Side chains at the interface of a minibinder and a response regulator

The target is a response regulator from Myxococcota, or possibly one domain of it. Its site centres on a helix with a largely nonpolar face, bordered by loops and charged side chains.

Target sequence: MTRLLLVEDYPPLATVVAIALRRGTGHEVVRVGSVSRAEAALAERGVFDVAVLDIDLPDGSGVDLARRLIERGQVSACVFFTASRDEAERAAARQVGPVVDKLATMDELVQVVLTHLGASAEHAPKLREALRSAQGSDGDLTSGSGTRPRVR

The starting binder, 68 residues in three helices: QHREENREAERRLRRALRSPNHLLRNGYISESEYERLRRIIEAYFEARDNPPWREALLRELRRFERNQ

Predicted complex (target, then binder):
């Protein structure tokens, strides 16, 4: 069963993002507002396929949390959704997963999450290697080929 | 200090108010649900110094989300 974890502390935005992710991916989204609540959700549910994280959380760094989740095998990928102004933090985040700016677009967030879900367990090793190879400049490894437009 | 806090609060509001456009454009919510959601977001911002009102608005947000 595919599950997404959303870690966002501002409730109006968390509600909108959760709906967008549920409807845009078709998968369950568990949402929490802090590092400690994320840890509790993992203890209860075990694993998630993708975590969507803010970098600046009330009780810690979303980058540090993401590193722990990946190291423990608790998620297959992390995607950051953040308004952080700190380029050093954003650069650190890019070493872990793609960074989507909160000012930019929710469309981009949903597409990035779909890309990582589409890179299922059968493709995860190749995707991980591609992310390592690209770590010099930006972490956006989307193929650039035409995404499937909505037909009909 | 207060100026900086007000600018941050306004930035959060602006981001949150733009976000429902994605839901409407994709047909995830109706026009009436879009308008209700924007009203809740605005009220949540206005209630930032009133914890009982914030709690009530959080319940409305959760109810809205469950109905989607």
């Amino acid at each position: 069963m595919t599950r997404l974890l959303l870690v966002e502390d501002y409730p109006p935005l968390a509600t909108v993002v959760a709906i967008a992710l549920r409807r845009g991916t078709g998968h369950e989204v568990v949402r929490v507002g802090s590092v400690s609540r994320a840890e509790a959700a993992l203890a209860e549910r075990g694993v998630f396929d993708v975590a969507v994280l803010d970098i600046d959380l009330p009780d810690g760094s979303g980058v540090d949390l993401a590193r722990r989740l990946i190291e423990r095998g608790q998620v297959s990928a992390c995607v950051f959704f953040t308004a952080s102004r700190d380029e050093a933090e954003r650069a650190a985040a890019r070493q872990v997963g793609p960074v989507v700016d909160k000012l930019a677009t929710m469309d981009e967030l949903v597409q990035v999450v779909l890309t990582h879900l589409g890179a299922s367990a059968e493709h995860a090793p190749k995707l991980r290697e591609a992310l390592r190879s690209a770590q010099g400049s930006d972490g956006d490894l989307t193929s650039g080929s035409g995404t499937r437009p909505r037909v009909r | 200090q207060h100026r900086e806090e007000n600018r941050e609060a306004e930035r959060r509001l602006r981001r949150a108010l733009r976000s429902p456009n994605h839901l409407l454009r994709n047909g995830y919510i109706s026009e009436s649900e879009y308008e209700r959601l924007r009203r809740i977001i605005e009220a949540y911002f206005e209630a930032r110094d009133n914890p009982p009102w914030r709690e009530a608005l959080l319940r409305e947000l959760r109810r809205f989300e469950r109905n989607q």

All structures and binding effects described here are computed, and none has been measured. Each round makes substitutions in the template, the best binder so far.

Round 1. What happens with Arg15→His and His22→Trp, both in the binder's first helix?

Prediction: The design ranks better and becomes the template. Trp22 keeps the histidine's contacts with target Met106 and Asp107, including the hydrogen bond to Asp107, and its larger ring reaches Ala20 and Val110, plausibly burying more nonpolar surface. His15 stays against target Lys102 and adds Leu103, whose backbone now hydrogen-bonds with binder Arg18. Either substitution could be responsible.

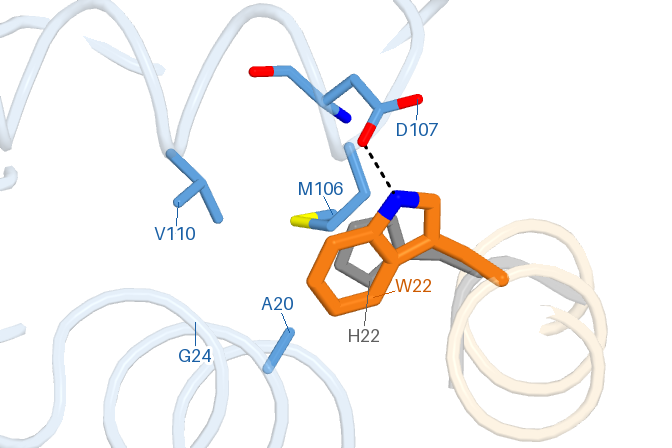
His22→Trp, old side chain gray and new orange, with target Ala20, Met106, Asp107 and Val110 in blue. Only one of the repeated predictions is pictured each time, with dashes for its possible hydrogen bonds; the text follows the consensus of the predictions, so the two can differ.

Round 2. What about Leu13→Thr in the first helix with Glu65→Gln in the third?

Prediction: The modelled interaction gets weaker. Neutral Gln65 trades salt bridges with target Arg22 and Arg31 for a hydrogen bond to Arg31. Thr13 hydrogen-bonds to target Tyr10, which leucine only grazes, but this apparently does not compensate.

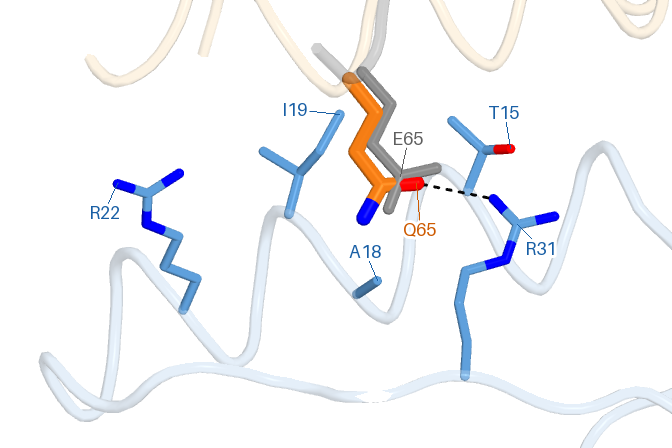
Glu65→Gln beside target Thr15, Arg22 and Arg31.

Round 3. How does Glu65→Gln fare with Gln1→Ala at the binder's N-terminus?

Prediction: It ranks worse. Position 1 has no lasting contact with the target in either form, so the lost salt bridges at position 65 are the likelier cause.

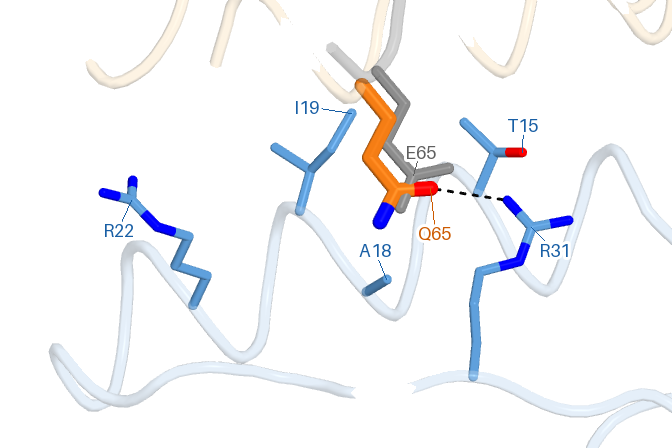
Glu65→Gln with target Ile19, Arg22 and Arg31.

Round 4. And if Glu65→Gln comes with Arg12→Ser in the first helix?

Prediction: The predicted loss is large. Ser12 still lies against target Tyr10 but cannot replace arginine's salt bridge to Asp9. With Gln65 also uncharged, the binder gives up charge pairing in separate parts of the site.

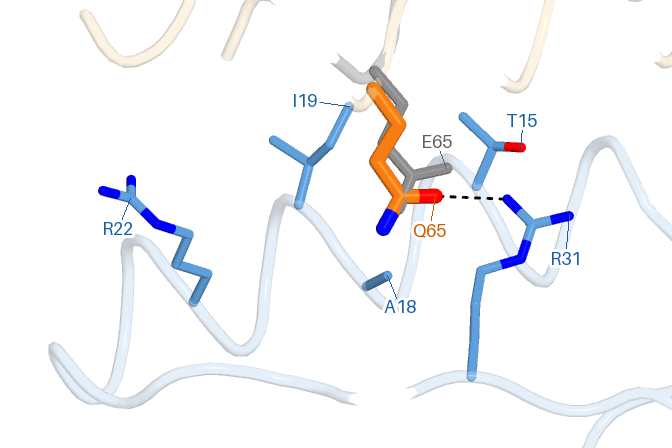
Glu65→Gln near target Thr15, Arg22 and Arg31.

Round 5. What follows from Leu58→Ile in the third helix and Arg66→Pro just beyond it?

Prediction: Binding is much less likely, by the model. Ile58 keeps leucine's contact with target Pro11, and position 66 stays off the interface. Yet the binder shifts, and its Arg12 leaves target Asp9 and Tyr10. Proline or the beta-branched isoleucine may distort the helix.

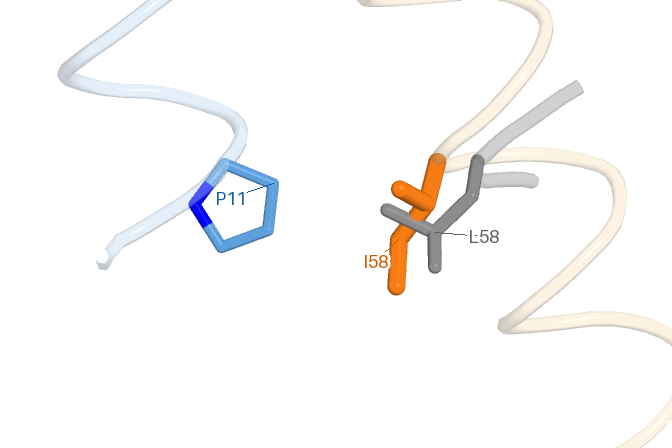
Leu58→Ile beside target Pro11.

Round 6. What do Glu8→Arg in the first helix and Gln68→Lys at the C-terminus do?

Prediction: They are predicted to strengthen binding, and both join the template. The contacts do not explain why: position 8 makes no stable contact, and Lys68 rests on target Ile19 as glutamine does. The added positive charge might play a part.

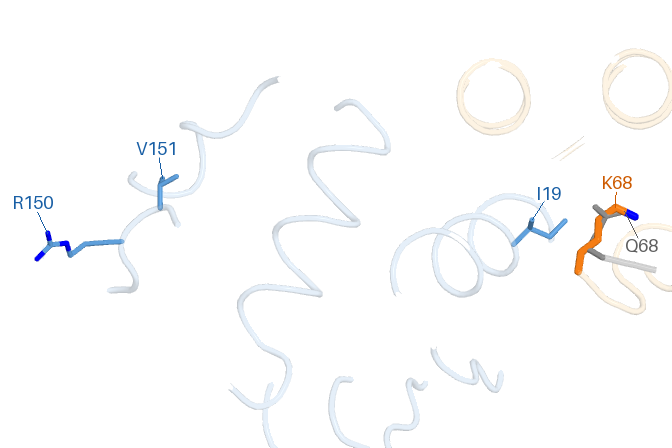
Gln68→Lys with target Ile19, Arg150 and Val151.

Round 7. How does Phe45→Leu in the second helix combine with Glu65→Gln?

Prediction: The design ranks far worse, and the model cannot place it reliably. In the template, Phe45 only brushes target Tyr10, so it may matter more for supporting the binder's fold. Gln65 again lacks the charge for salt bridges.

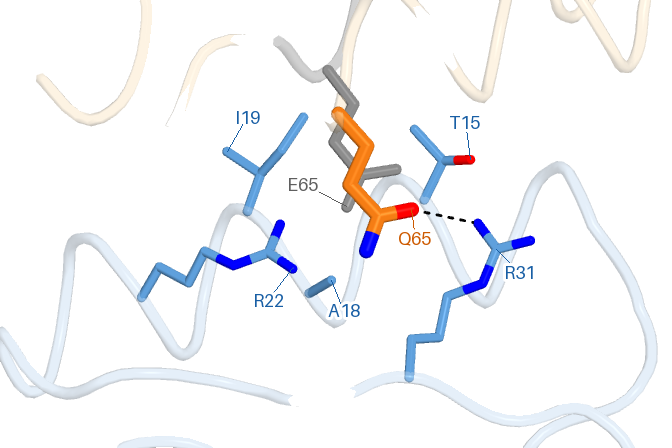
Glu65→Gln and target Thr15, Arg22 and Arg31.

Round 8. What comes of Leu13→Ile with Arg54→His in the third helix?

Prediction: The modelled interaction gets much weaker. Both original residues skim target Tyr10. His54 has no lasting contact, Ile13 only grazes target Leu13, Ala83, Lys102 and Leu103, and binder Arg18 and Leu37 lose packing. These modest changes leave the size of the drop unexplained.

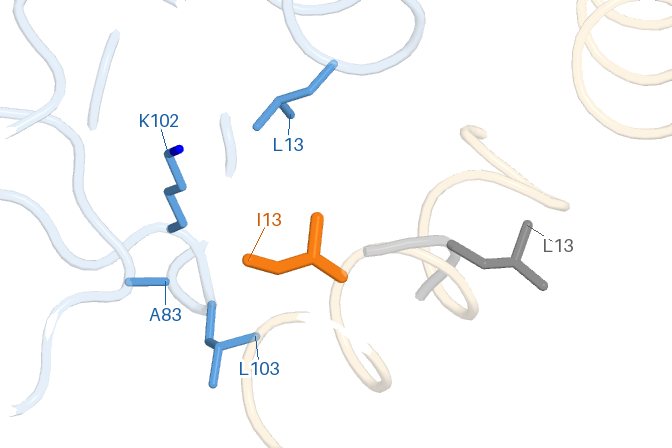
Leu13→Ile, the old binder laid onto the new pose, with target Leu13, Ala83, Lys102 and Leu103.

Round 9. What if the binder's tail takes Asn67→Glu and Lys68→Asn?

Prediction: This is a predicted loss. Asn68 stays on target Ile19 and adds backbone hydrogen bonds to Arg22 and Arg23, while position 67 remains unengaged. Binder Glu65, however, loses its salt bridge to target Arg22, which may outweigh the new bonds.

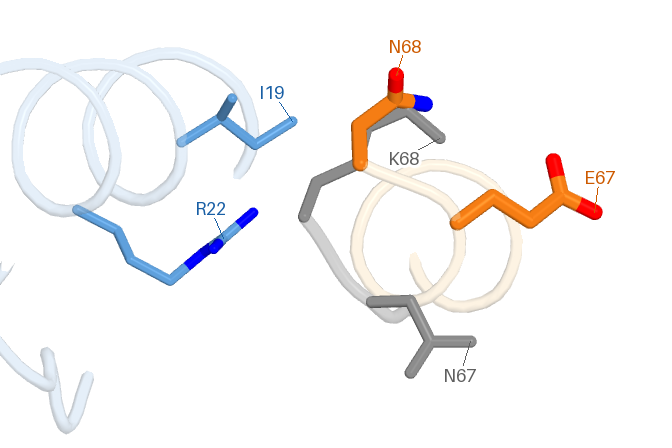
Asn67→Glu and Lys68→Asn with target Ile19 and Arg22.

Round 10. How do Arg18→Phe in the first helix and Glu65→Asp fare?

Prediction: They rank far worse. Phe18 meets target Tyr10 and Leu13, but its ring cannot supply arginine's hydrogen bond to the Leu103 backbone. The shorter Asp65 keeps the salt bridges yet loses target Thr15. Retaining that charge does not rescue this pair.

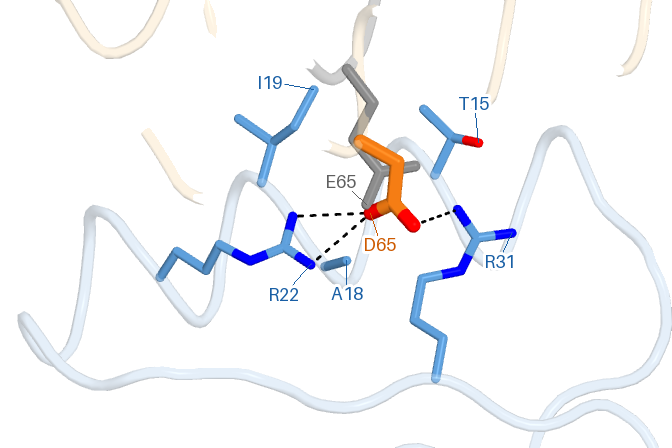
Glu65→Asp beside target Thr15, Arg22 and Arg31.

Round 11. What is the effect of Arg14→Tyr and Trp22→Arg in the first helix?

Prediction: They are predicted to weaken binding greatly. Arg22 gives up target Ala20, Asp107 and Val110 and hydrogen-bonds to the backbone of Lys102 and Ala104. The binder moves, and its Arg18 leaves target Leu103. Since position 14 stays off the interface, the likelier cause is a charged side chain replacing a ring on a mostly nonpolar patch.

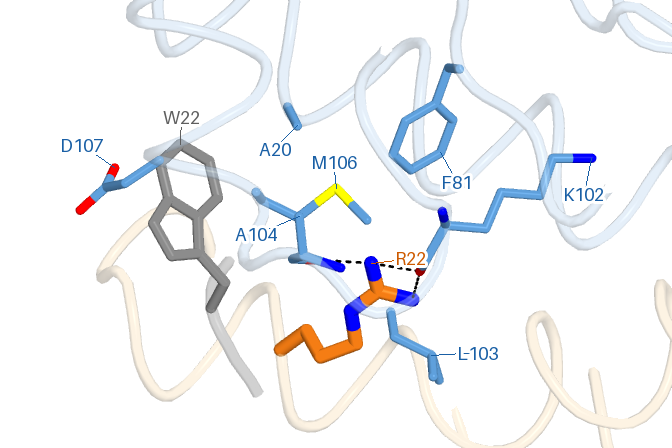
Trp22→Arg among target Ala20, Lys102, Ala104, Met106 and Asp107.

Round 12. What about Arg54→Lys and Leu61→Gly in the third helix?

Prediction: The design is far less likely to bind, by the model, which finds no dependable placement. Glycine removes the side chain covering target Pro11, Pro12 and Thr15, and tends to loosen helices. That probably matters more than the conservative change at 54.

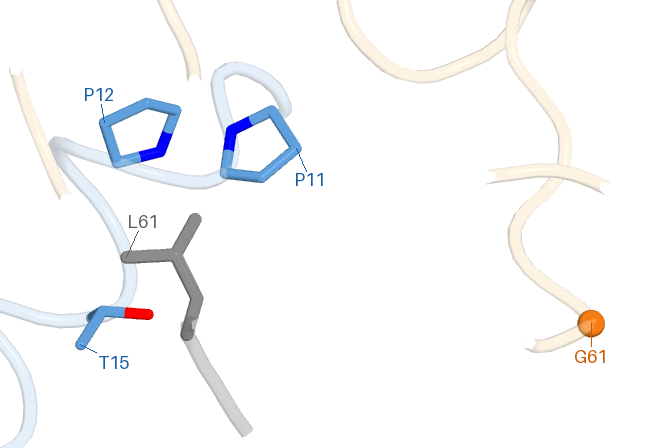
Leu61→Gly, laid onto the template's pose, with target Pro11, Pro12 and Thr15.

Round 13. What happens when Trp22→Tyr accompanies Glu65→Gln?

Prediction: The ranking is about the same, and the template stays. Tyr22 covers the same target residues as tryptophan, without the hydrogen bond to Asp107. Gln65 again loses its salt bridges, but binder Arg25 gains one with target Asp107, which may offset the cost.

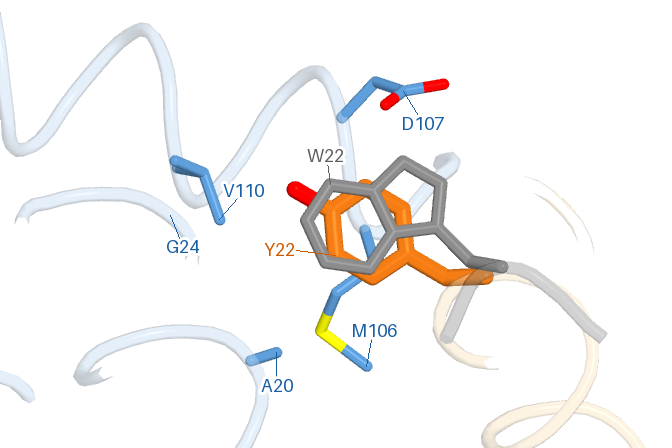
Trp22→Tyr with target Ala20, Met106, Asp107 and Val110.

Round 14. How does Arg12→Ser do with Tyr28→Thr, in the loop after the first helix?

Prediction: It ranks far worse. Ser12 again forfeits the salt bridge to target Asp9. The smaller Thr28 still touches target Arg23 but loses the backbone hydrogen bond to it and the contact with Gly24. Both substitutions may contribute.

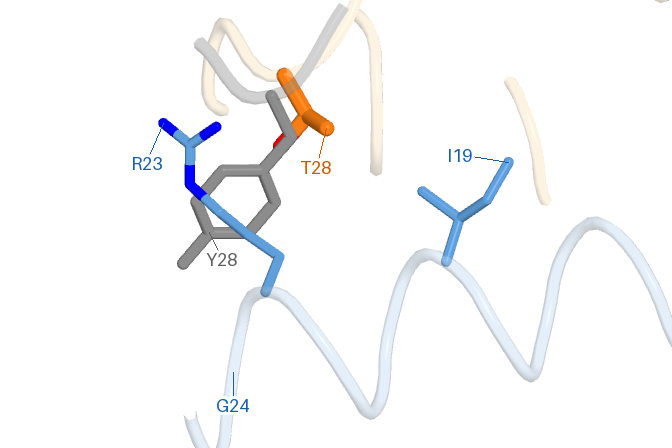
Tyr28→Thr beside target Ile19, Arg23 and Gly24.

Round 15. And Tyr28→Thr with Leu61→Tyr?

Prediction: A large predicted loss follows, with no trustworthy bound arrangement. Tyrosine may be too bulky for leucine's place against target Pro11, Pro12 and Thr15, though its effect cannot be separated from that of Thr28.

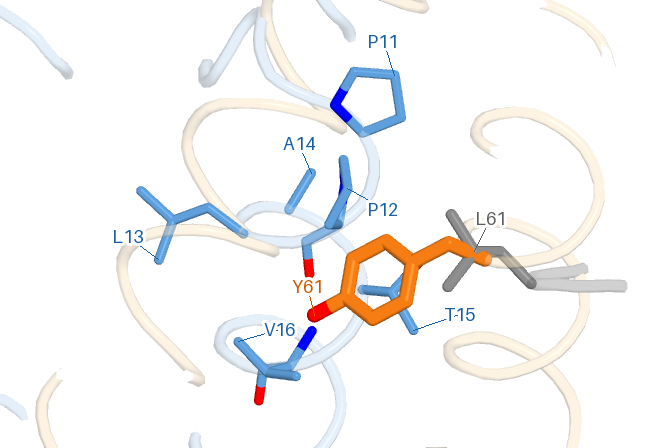
Leu61→Tyr, laid onto the template's pose, with target Pro11, Pro12 and Thr15.

Round 16. What do Leu23→Glu in the first helix and Leu37→Met in the second bring?

Prediction: Modelled binding gets much weaker, and the binder's position becomes uncertain. In the template, Leu23 sits on target Ile19 and Ala20, and binder Leu37 on target Val16. Methionine remains nonpolar, so the cost of burying glutamate's charge is the stronger suspect.

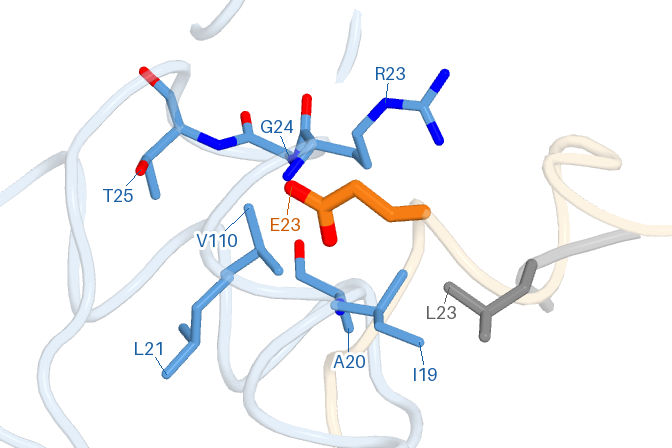
Leu23→Glu, laid onto the template's pose, with target Ile19, Ala20 and Arg23.

Round 17. What comes of Pro20→Val in the first helix with Leu37→Ile?

Prediction: The pair ranks worse. Val20 keeps proline's contact with target Val16, but Ile37 leaves it and only grazes Ile19. Binder Trp22 also loses target Ala20, and binder Arg62 approaches the like-charged target Arg31. Shape seems to matter here as well as nonpolar character.

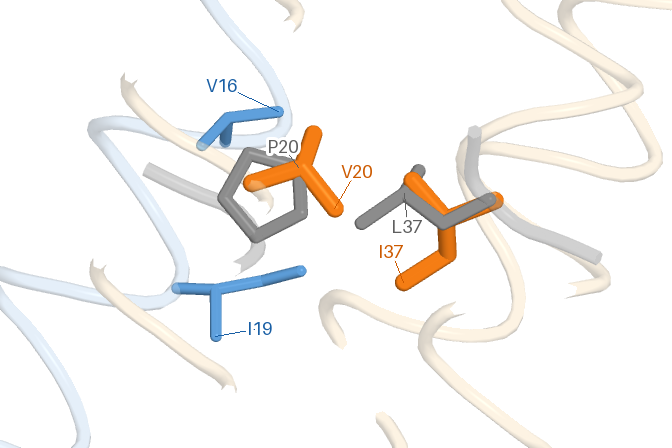
Pro20→Val and Leu37→Ile with target Val16 and Ile19.

Round 18. What if His15→Arg, a return to the starting residue, comes with Glu65→Thr?

Prediction: Binding is far less likely, by the model, and no reliable complex emerges. Short, neutral threonine cannot form salt bridges with target Arg22 and Arg31, and Arg15 may lose histidine's contact with target Leu103. Their shares of the loss are unknown.

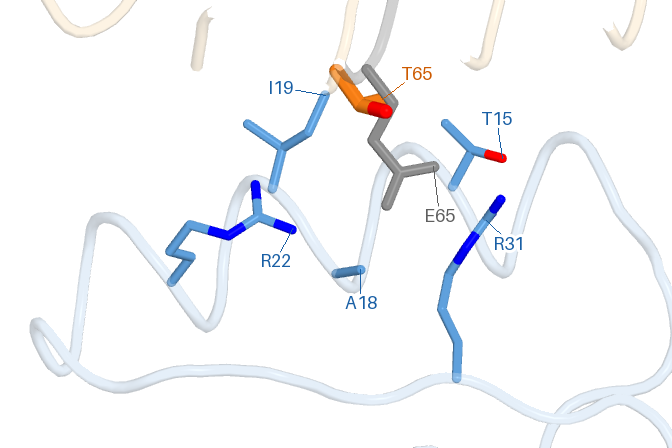
Glu65→Thr beside target Thr15, Arg22 and Arg31.

The best design overall is the template from round 6, which ranks better than the start and has a confidently predicted interface. It carries Glu8→Arg, Arg15→His, His22→Trp and Gln68→Lys.

Final sequence: QHREENRRAERRLRHALRSPNWLLRNGYISESEYERLRRIIEAYFEARDNPPWREALLRELRRFERNK

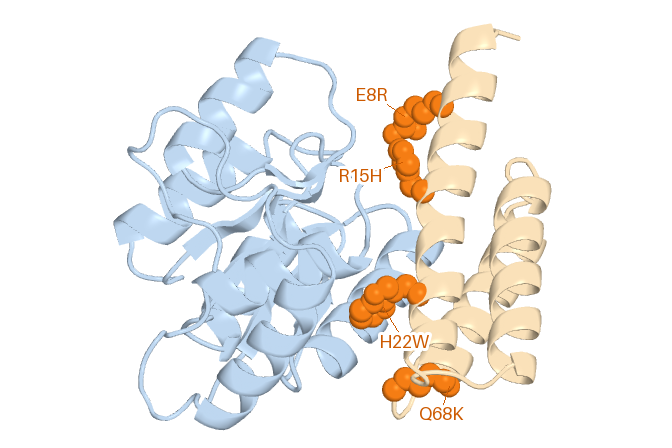
The final complex, target pale blue and binder pale orange, with side chains that differ from the start as orange spheres.

The predictions favor a closely fitted nonpolar centre: binder Leu61, Leu58, Tyr44 and Ile41 around target Pro11 and Pro12, and binder Pro20, Leu23, Leu37 and Phe64 along target Val16, Ile19 and Ala20. At binder position 22 they favor a large aromatic ring, tryptophan or perhaps tyrosine, against target Met106 and Val110.

Around that centre, they favor binder Arg12 opposite target Asp9, binder His15 and Arg18 at target Leu103, and binder Tyr28 at target Arg23. Glutamate suits binder position 65, reaching target Thr15, Arg22 and Arg31, although glutamine is tolerated alongside binder Tyr22. Because substitutions come in pairs, each preference is an inference. The predictions argue against a charge at binder position 22 or 23, a much smaller or larger residue at 61, proline near the end of the third helix, and giving up salt bridges without compensation.